Designing a minibinder for a Dojkabacteria cation transporter

The chemical problem at this site is to cover a small patch of greasy helix while also suiting the cysteines, histidine, serines and charged groups around it. The target is a cation transporter from a Candidatus Dojkabacteria bacterium, and the sequence used may be just one domain of it. Nothing here is measured in a lab: structures and outcomes alike are computed.

Target sequence: MKKTLNIQGMHCDACISLIKMELEEVGIAQDSVSIRVDSLNSRGVLTLADIEETQLEKAVERINSLGSYQVL

Starting binder, 94 residues: SPTYTWKEIKDIALNSDDISEVAEALKFLLVEEGDYKKSFVLLQIFAHRQAPKNPKIAILKEKLAVIKEELKGVSEAEKIRLILEALNELEAMA

Folding the sequences together gives this model.
């Protein structure tokens, strides 16, 4: 499935790299992940392509566990 | 030197304001684990987070942008050396 998530707390390119690394750890290939950052609002728009529901649940849990980022 | 889990290193780099603590954790990741990519990414995040309130770290942040480009053309051993120099510079600010 394809899913779009909004993430609070993203404000630099290194944040994109960290999120992609964390999602790879839970089995989401980097080419399935697209992130846009709205620097004015410190928000990222994360698009996950060709994922399963369990992968989506793991992705949300993994991102929220970092403490600096919040899936909205 | 202490040992760290990946979870502990992330928590320290993302949430601590203690320069010595962050430098030590990232040096462990870089040297003991050999993971220069994760160490550099977390260093950039820490520097970005601290730069508004610490002029020395603001200077380091700009230096990290230059180092990022230098990393593209060098060996893994040189990548580790360059990042270790940056972490030692950070640690000296503590």
């Amino acid at each position: 499935m394809k899913k779009t998530l909004n993430i609070q707390g993203m404000h630099c390119d290194a944040c994109i790299s960290l999120i992609k690394m964390e999602l790879e750890e839970v089995g989401i290939a980097q080419d399935s992940v697209s992130i846009r950052v709205d620097s004015l609002n410190s928000r990222g728009v994360l698009t996950l392509a060709d994922i399963e529901e369990t992968q989506l649940e793991k992705a949300v849990e993994r991102i929220n566990s970092l403490g600096s980022y919040q899936v909205l | 030197s202490p040992t760290y889990t990946w979870k502990e290193i992330k928590d320290i780099a993302l949430n601590s304001d203690d320069i010595s603590e962050v430098a030590e954790a990232l040096k462990f990741l870089l040297v003991e684990e050999g993971d220069y990519k994760k160490s550099f990414v977390l260093l950039q995040i820490f520097a970005h987070r601290q730069a508004p309130k610490n002029p020395k770290i603001a200077i380091l942040k700009e230096k990290l942008a230059v180092i990022k480009e230098e990393l593209k053309g060098v060996s893994e051993a040189e990548k580790i050396r360059l990042i270790l120099e940056a972490l030692n510079e950070l640690e000296a600010m503590a």

The binder meets the target with its first and third helices. Opposite them, the target presents Ala14, Leu18, Met21, Glu22 and Leu66 on helices, and His11, Cys12 and Ser68 on loops. Each variant is made from the best design so far and compared with it.

Once W6H/I45W is introduced, the binder is predicted to bind more weakly. Its Trp6, on the first helix, had hydrogen-bonded to target Glu22, and Ile45, on the third, had rested against target Ala14 and Leu18. The variant has no reliable placement on the target. Histidine may fall short of the glutamate, or tryptophan may crowd the helix; the pair cannot say which.

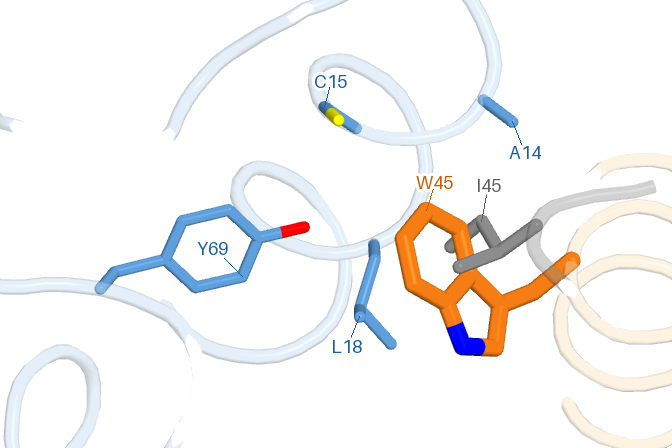
I45W near target Ala14, Cys15, Leu18 and Tyr69, with the old side chain gray, the new one orange and target residues blue. Each close-up shows one of several predicted models, with close polar atoms joined by dashes; the discussion ignores those that don't recur across predictions.

Predicted affinity for K38H/L42Q, both on the third helix, goes down. The binder's Lys38 had lain along target Met21 and formed a salt bridge with Glu25, while Leu42 touched target Leu18. No trustworthy pose remains, but histidine is shorter and mostly neutral, and glutamine puts an amide where hydrocarbon met hydrocarbon. Either could hurt.

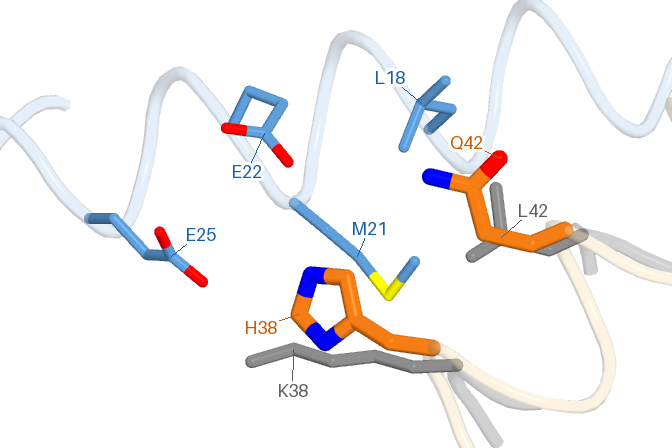
K38H/L42Q beside target Leu18, Met21, Glu22 and Glu25.

The K38V/I45V variant is expected to engage the target far less strongly than the best design so far. Both mutations shorten third-helix side chains, one reaching target Met21 and Glu25, the other Ala14 and Leu18. The complex becomes uncertain, perhaps because valine, though nonpolar, cannot span these gaps.

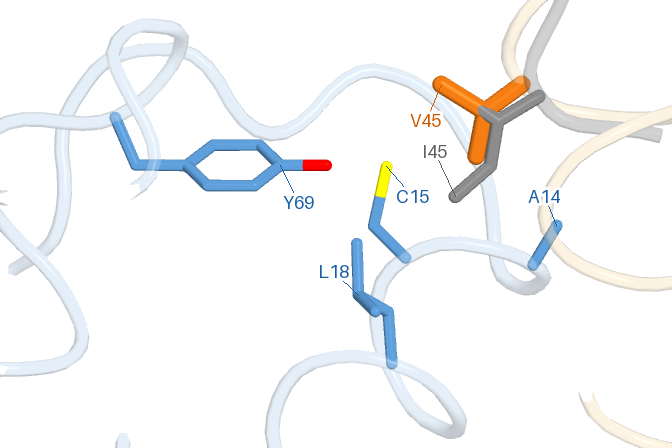
I45V with target Ala14, Cys15, Leu18 and Tyr69.

In the presence of L14N, modelled binding appears diminished. The binder's Leu14, on the first helix, had leaned on target Leu18, and with asparagine no dependable pose emerges. A shorter, polar side chain is presumably a poor partner for leucine, which offers it no side-chain hydrogen bonds.

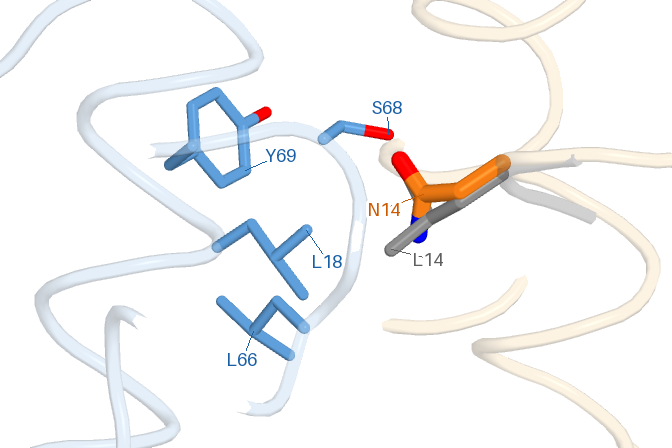
L14N among target Leu18, Leu66, Ser68 and Tyr69.

In predicted binding, L14K/Q44I falls far behind the best design so far. A charge replaces the leucine facing target Leu18, and isoleucine replaces a third-helix glutamine that only grazed target Ala14. The pose is again unresolved. Burying lysine could be costly, though the second mutation may contribute. The starting design still stands.

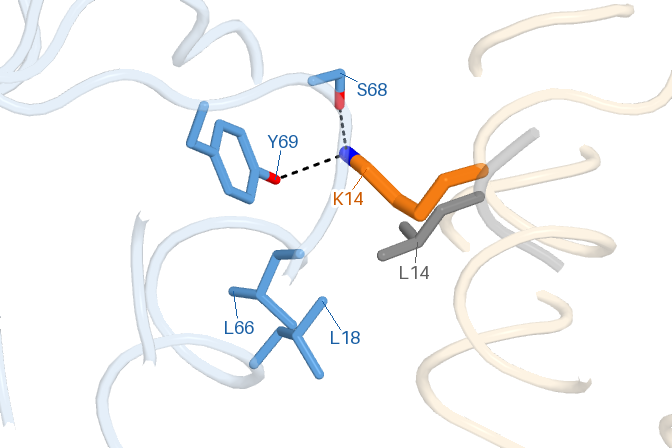
L14K with target Leu18, Leu66, Ser68 and Tyr69.

E24R/V41I is predicted to stabilize the complex, and both mutations are carried forward. Binder position 24, on the second helix, has no consistent target contact either way. On the third helix, Ile41 meets the same target residues as valine: Ala14, Ser17, Leu18 and Met21. Binder Ile45 now also reaches target Cys15, while the Lys38 salt bridge disappears. Isoleucine's extra carbon plausibly fills the space better, although its effect is not isolated.

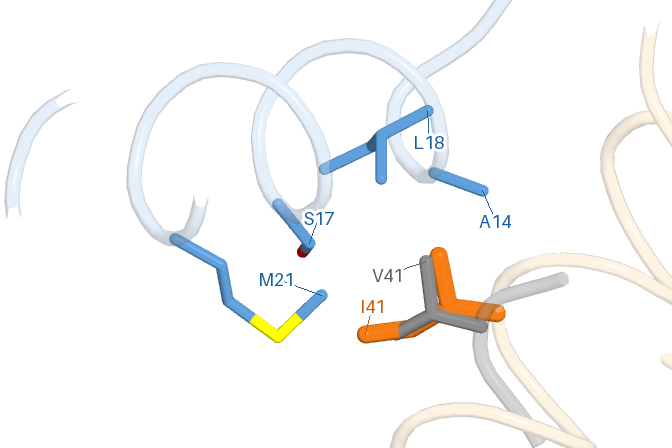
V41I against target Ala14, Ser17, Leu18 and Met21.

With L14M/Q44Y, the binder becomes much weaker in the prediction. In the best design so far, its Leu14 touches target Leu18 and Leu66 and makes a backbone hydrogen bond to Ser68, and its Gln44 sits against target Ala14. The variant cannot be placed reliably. Methionine is still greasy, so leucine's branched shape may matter, or tyrosine may be too bulky at 44.

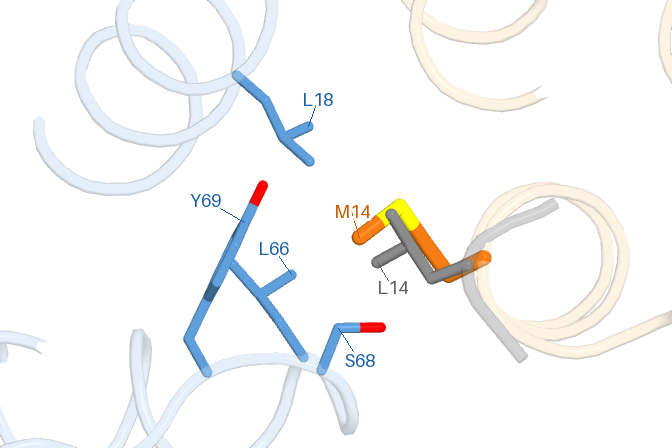
L14M near target Leu18, Leu66, Ser68 and Tyr69.

Computed affinity drops for N15Q/L42A. On the binder's first helix, Asn15 had hydrogen-bonded to target Ser68, whereas glutamine only brushes Leu66 and Ser68. Ala42 no longer reaches target Leu18, and Ile45 loses target Cys15. New contacts from binder Trp6 to target Leu18 and binder Leu14 to target Tyr69 apparently do not compensate.

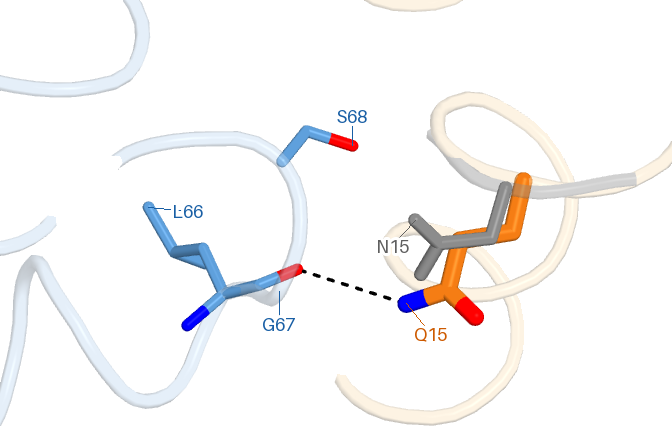
N15Q beside target Leu66, Gly67 and Ser68.

I41W/I45Y is predicted to hold the target far less firmly than the best design so far. These isoleucines, a turn apart on the third helix, together cover target Ala14, Cys15, Ser17, Leu18 and Met21. With two aromatic rings there is no credible pose, and the likely reason is a lack of room between the helices.

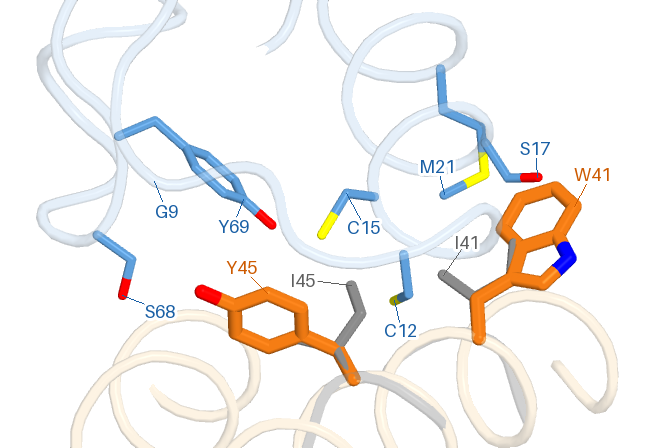
I41W/I45Y laid onto the earlier design's pose, with target residues including Cys12, Cys15, Ser17, Met21 and Tyr69.

With N15Q alone, predicted binding appears enhanced, and the mutation is kept. Binder residue 15 trades its hydrogen bond to target Ser68 for glancing contact with Leu66, Gly67 and Ser68, and Lys38 regains its salt bridge to target Glu25. These contacts do not clearly explain the gain. The result does identify L42A as the liability in the earlier pair, probably because it uncovers target Leu18.

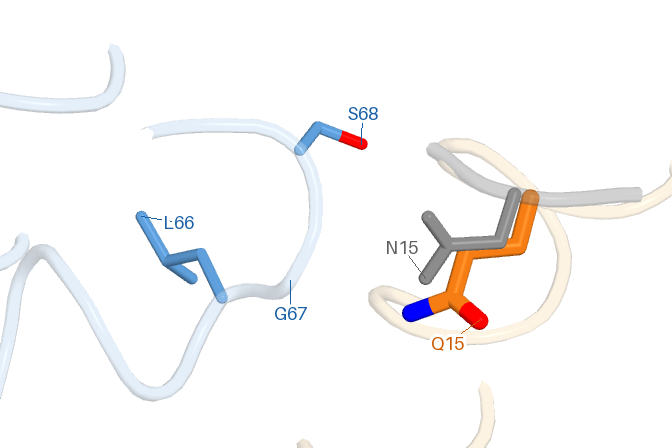
N15Q along target Leu66, Gly67 and Ser68.

The modelled binding of I41Y/H48R badly underperforms the best design so far. Tyrosine replaces the binder isoleucine seated among target Ala14, Ser17, Leu18 and Met21, and arginine replaces a third-helix histidine that lay against target His11 and Cys12. The arrangement becomes indeterminate, and either larger side chain could be responsible.

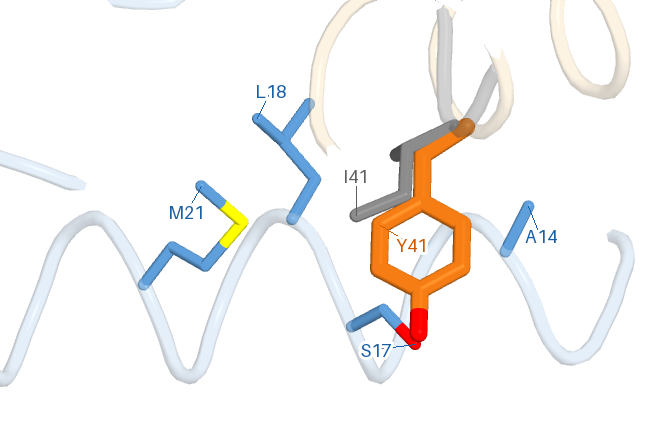
I41Y laid onto the earlier design's pose, with target Ala14, Ser17, Leu18 and Met21.

H48S/E62K leaves the predicted stability of the complex about the same and is not adopted. The binder's Ser48 keeps target Cys12 but loses His11, and its Trp6 picks up target Met21. Position 62, on the fourth helix, stays clear of the target. Unless the effects cancel, the histidine ring at 48 seems dispensable.

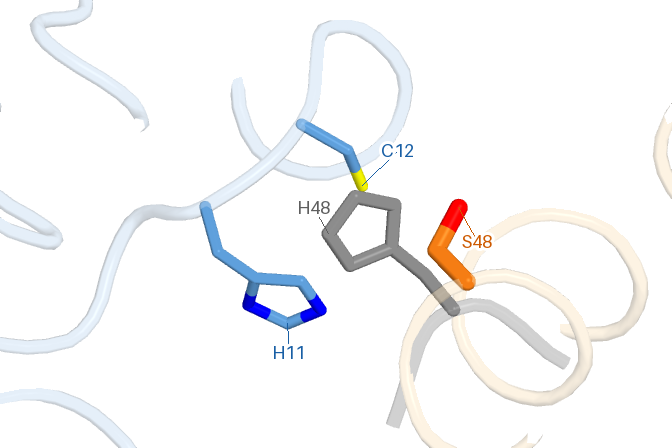
H48S next to target His11 and Cys12.

Once H48R is introduced by itself, the binder is expected to be weaker. Arginine touches target His11 and Cys12 just as histidine did, so the contacts do not account for the loss; a long cationic side chain may suit this loop poorly. The drop is smaller than with I41Y/H48R, suggesting that tyrosine at 41 did harm of its own.

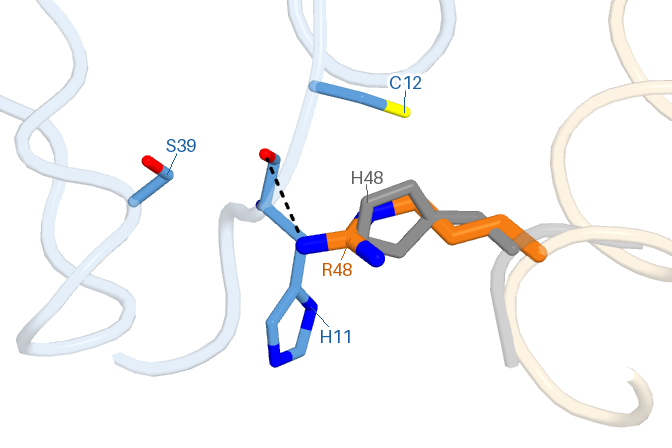
H48R with target His11, Cys12 and Ser39.

Predicted affinity rises for Y36S/H48D, and both third-helix mutations are retained. Binder position 36 makes no lasting target contact before or after. Asp48 stays against target His11 and Cys12 and adds a hydrogen bond to His11, while the Lys38 salt bridge drops out again. A short carboxylate is a natural partner for histidine and the likelier source of the gain, but Y36S may share the credit.

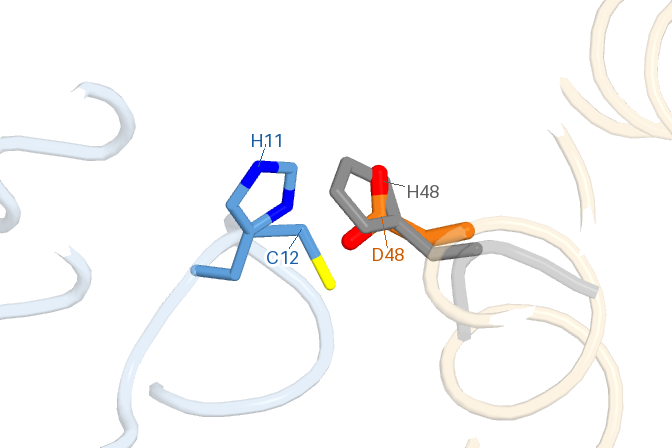
H48D beside target His11 and Cys12.

The L14E variant is computed to engage the target far less strongly than the best design so far. It puts a carboxylate where the binder's leucine met target Leu18 and Leu66, and no convincing pose survives. Stripping water from that charge is probably expensive. Taken with the asparagine, lysine and methionine variants, this suggests a position suited to leucine's shape as well as its greasiness.

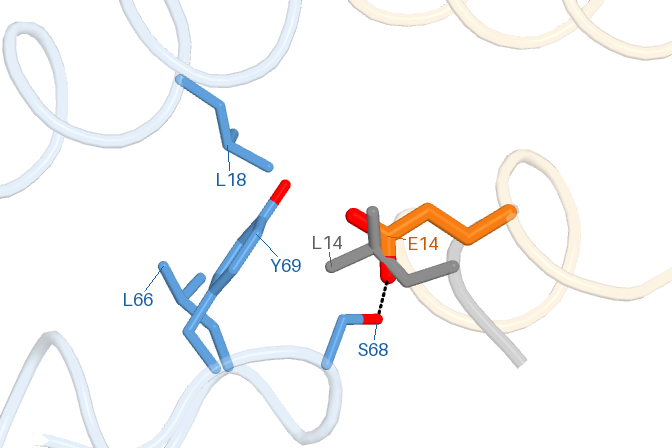
L14E among target Leu18, Leu66, Ser68 and Tyr69.

In the presence of I45L/K61Y, predicted binding appears greatly diminished. The binder's Leu45 still meets target Ala14, Cys15 and Leu18, but Leu42 loses target Leu18. Tyr61, on the fourth helix, skims target Cys12, with which lysine had no regular contact. Such modest changes hardly explain so large a loss. Moving the side-chain branch at 45 may disturb the fit, or the tyrosine may intrude.

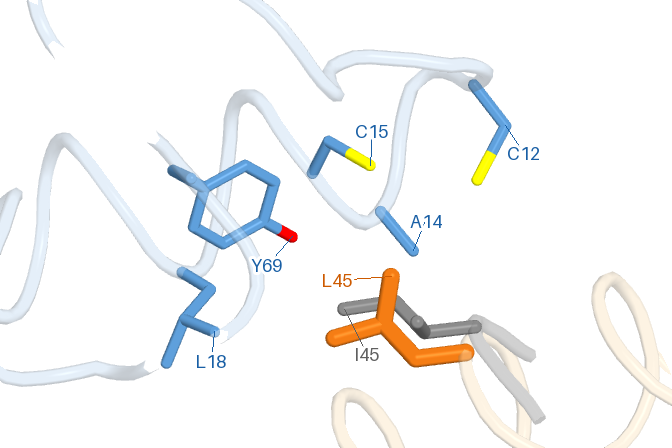
I45L with target Cys12, Ala14, Cys15, Leu18 and Tyr69.

I41E/D48N trails the best design so far by a wide margin in predicted binding. Glutamate brings a charge to the binder position touching target Ser17, Leu18 and Met21, while asparagine removes the charge from the partner of target His11. The pose is too uncertain to read. Since neutral residues were tolerated at 48, the glutamate is the stronger suspect.

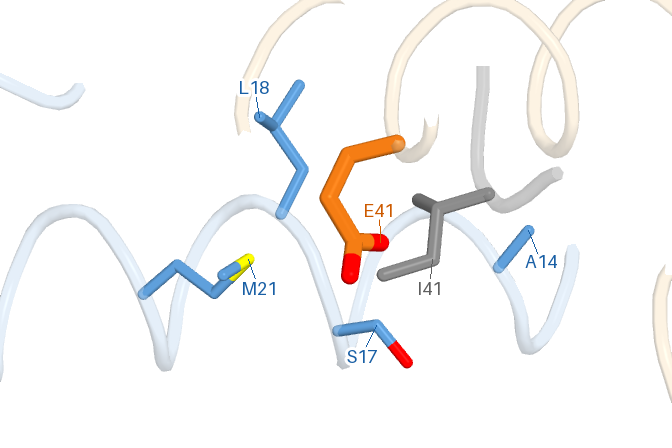
I41E against target Ala14, Ser17, Leu18 and Met21.

W6K/K10W is predicted to destabilize the complex severely. On the binder's first helix, Trp6 had touched target Met21 and hydrogen-bonded to Glu22. Lys10 had formed a salt bridge with that glutamate and lain against target Leu66, despite the like charge of target Arg62 nearby. Swapping them leaves no reliable pose, suggesting that where the ring and the charge sit matters.

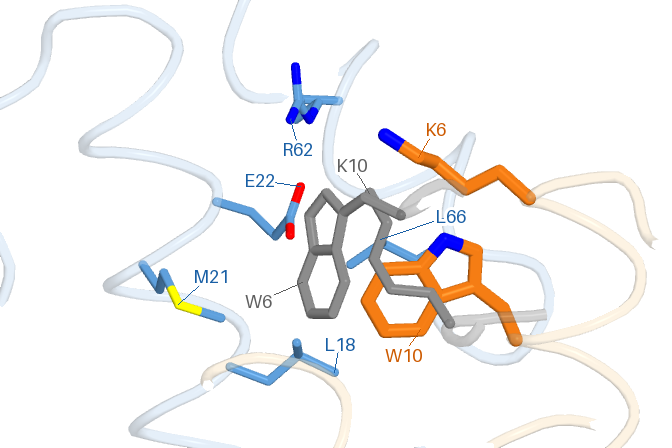
W6K/K10W around target Leu18, Met21, Glu22, Arg62 and Leu66.

With I45V alone, the binder becomes much weaker in the prediction. Valine keeps target Ala14 but loses Cys15 and Leu18, and the return of binder Lys38's salt bridge to target Glu25 does not rescue it. One carbon apparently supplies essential reach, which may also explain the earlier K38V/I45V result.

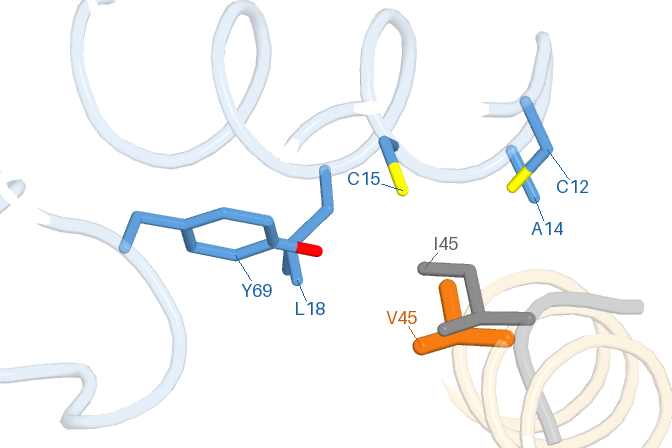
I45V near target Cys12, Ala14, Cys15, Leu18 and Tyr69.

The best design overall carries N15Q/E24R/Y36S/V41I/H48D. It is predicted to bind far better than the starting design, with a confidently modelled interface.

Final binder: SPTYTWKEIKDIALQSDDISEVARALKFLLVEEGDSKKSFILLQIFADRQAPKNPKIAILKEKLAVIKEELKGVSEAEKIRLILEALNELEAMA

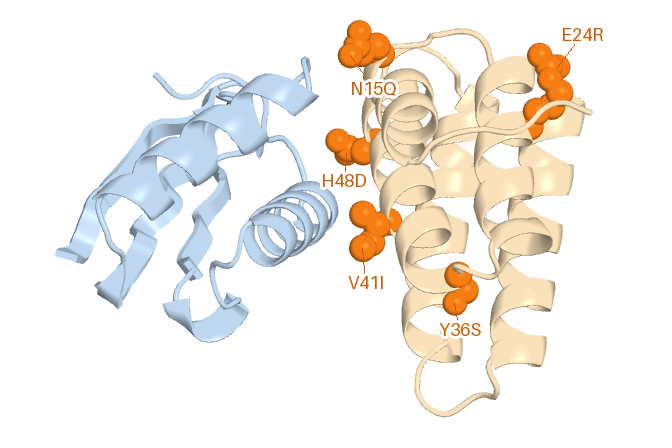
The final complex, with the target pale blue, the binder pale orange and side chains that differ from the start as orange spheres.

The predictions favor a closely fitted aliphatic cluster around target Leu18, made of binder Leu14, Ile41, Leu42 and Ile45. They disfavor polar or charged residues at 14, and shortening 42 or 45. Variants with aromatics at 41 or 45, glutamate at 41, methionine at 14 or leucine at 45 also fare poorly, though each carries a second mutation.

At the rim, the predictions favor keeping binder Trp6 and Lys10 around target Glu22, glutamine at 15, and a short acceptor such as aspartate at 48 facing target His11, where arginine is best avoided. Binder Lys38 and Gln44 remain against target Met21 and Ala14, though neither is tested alone. The salt bridge to target Glu25 comes and goes without tracking predicted affinity, so the fit of the nonpolar core looks like the better guide.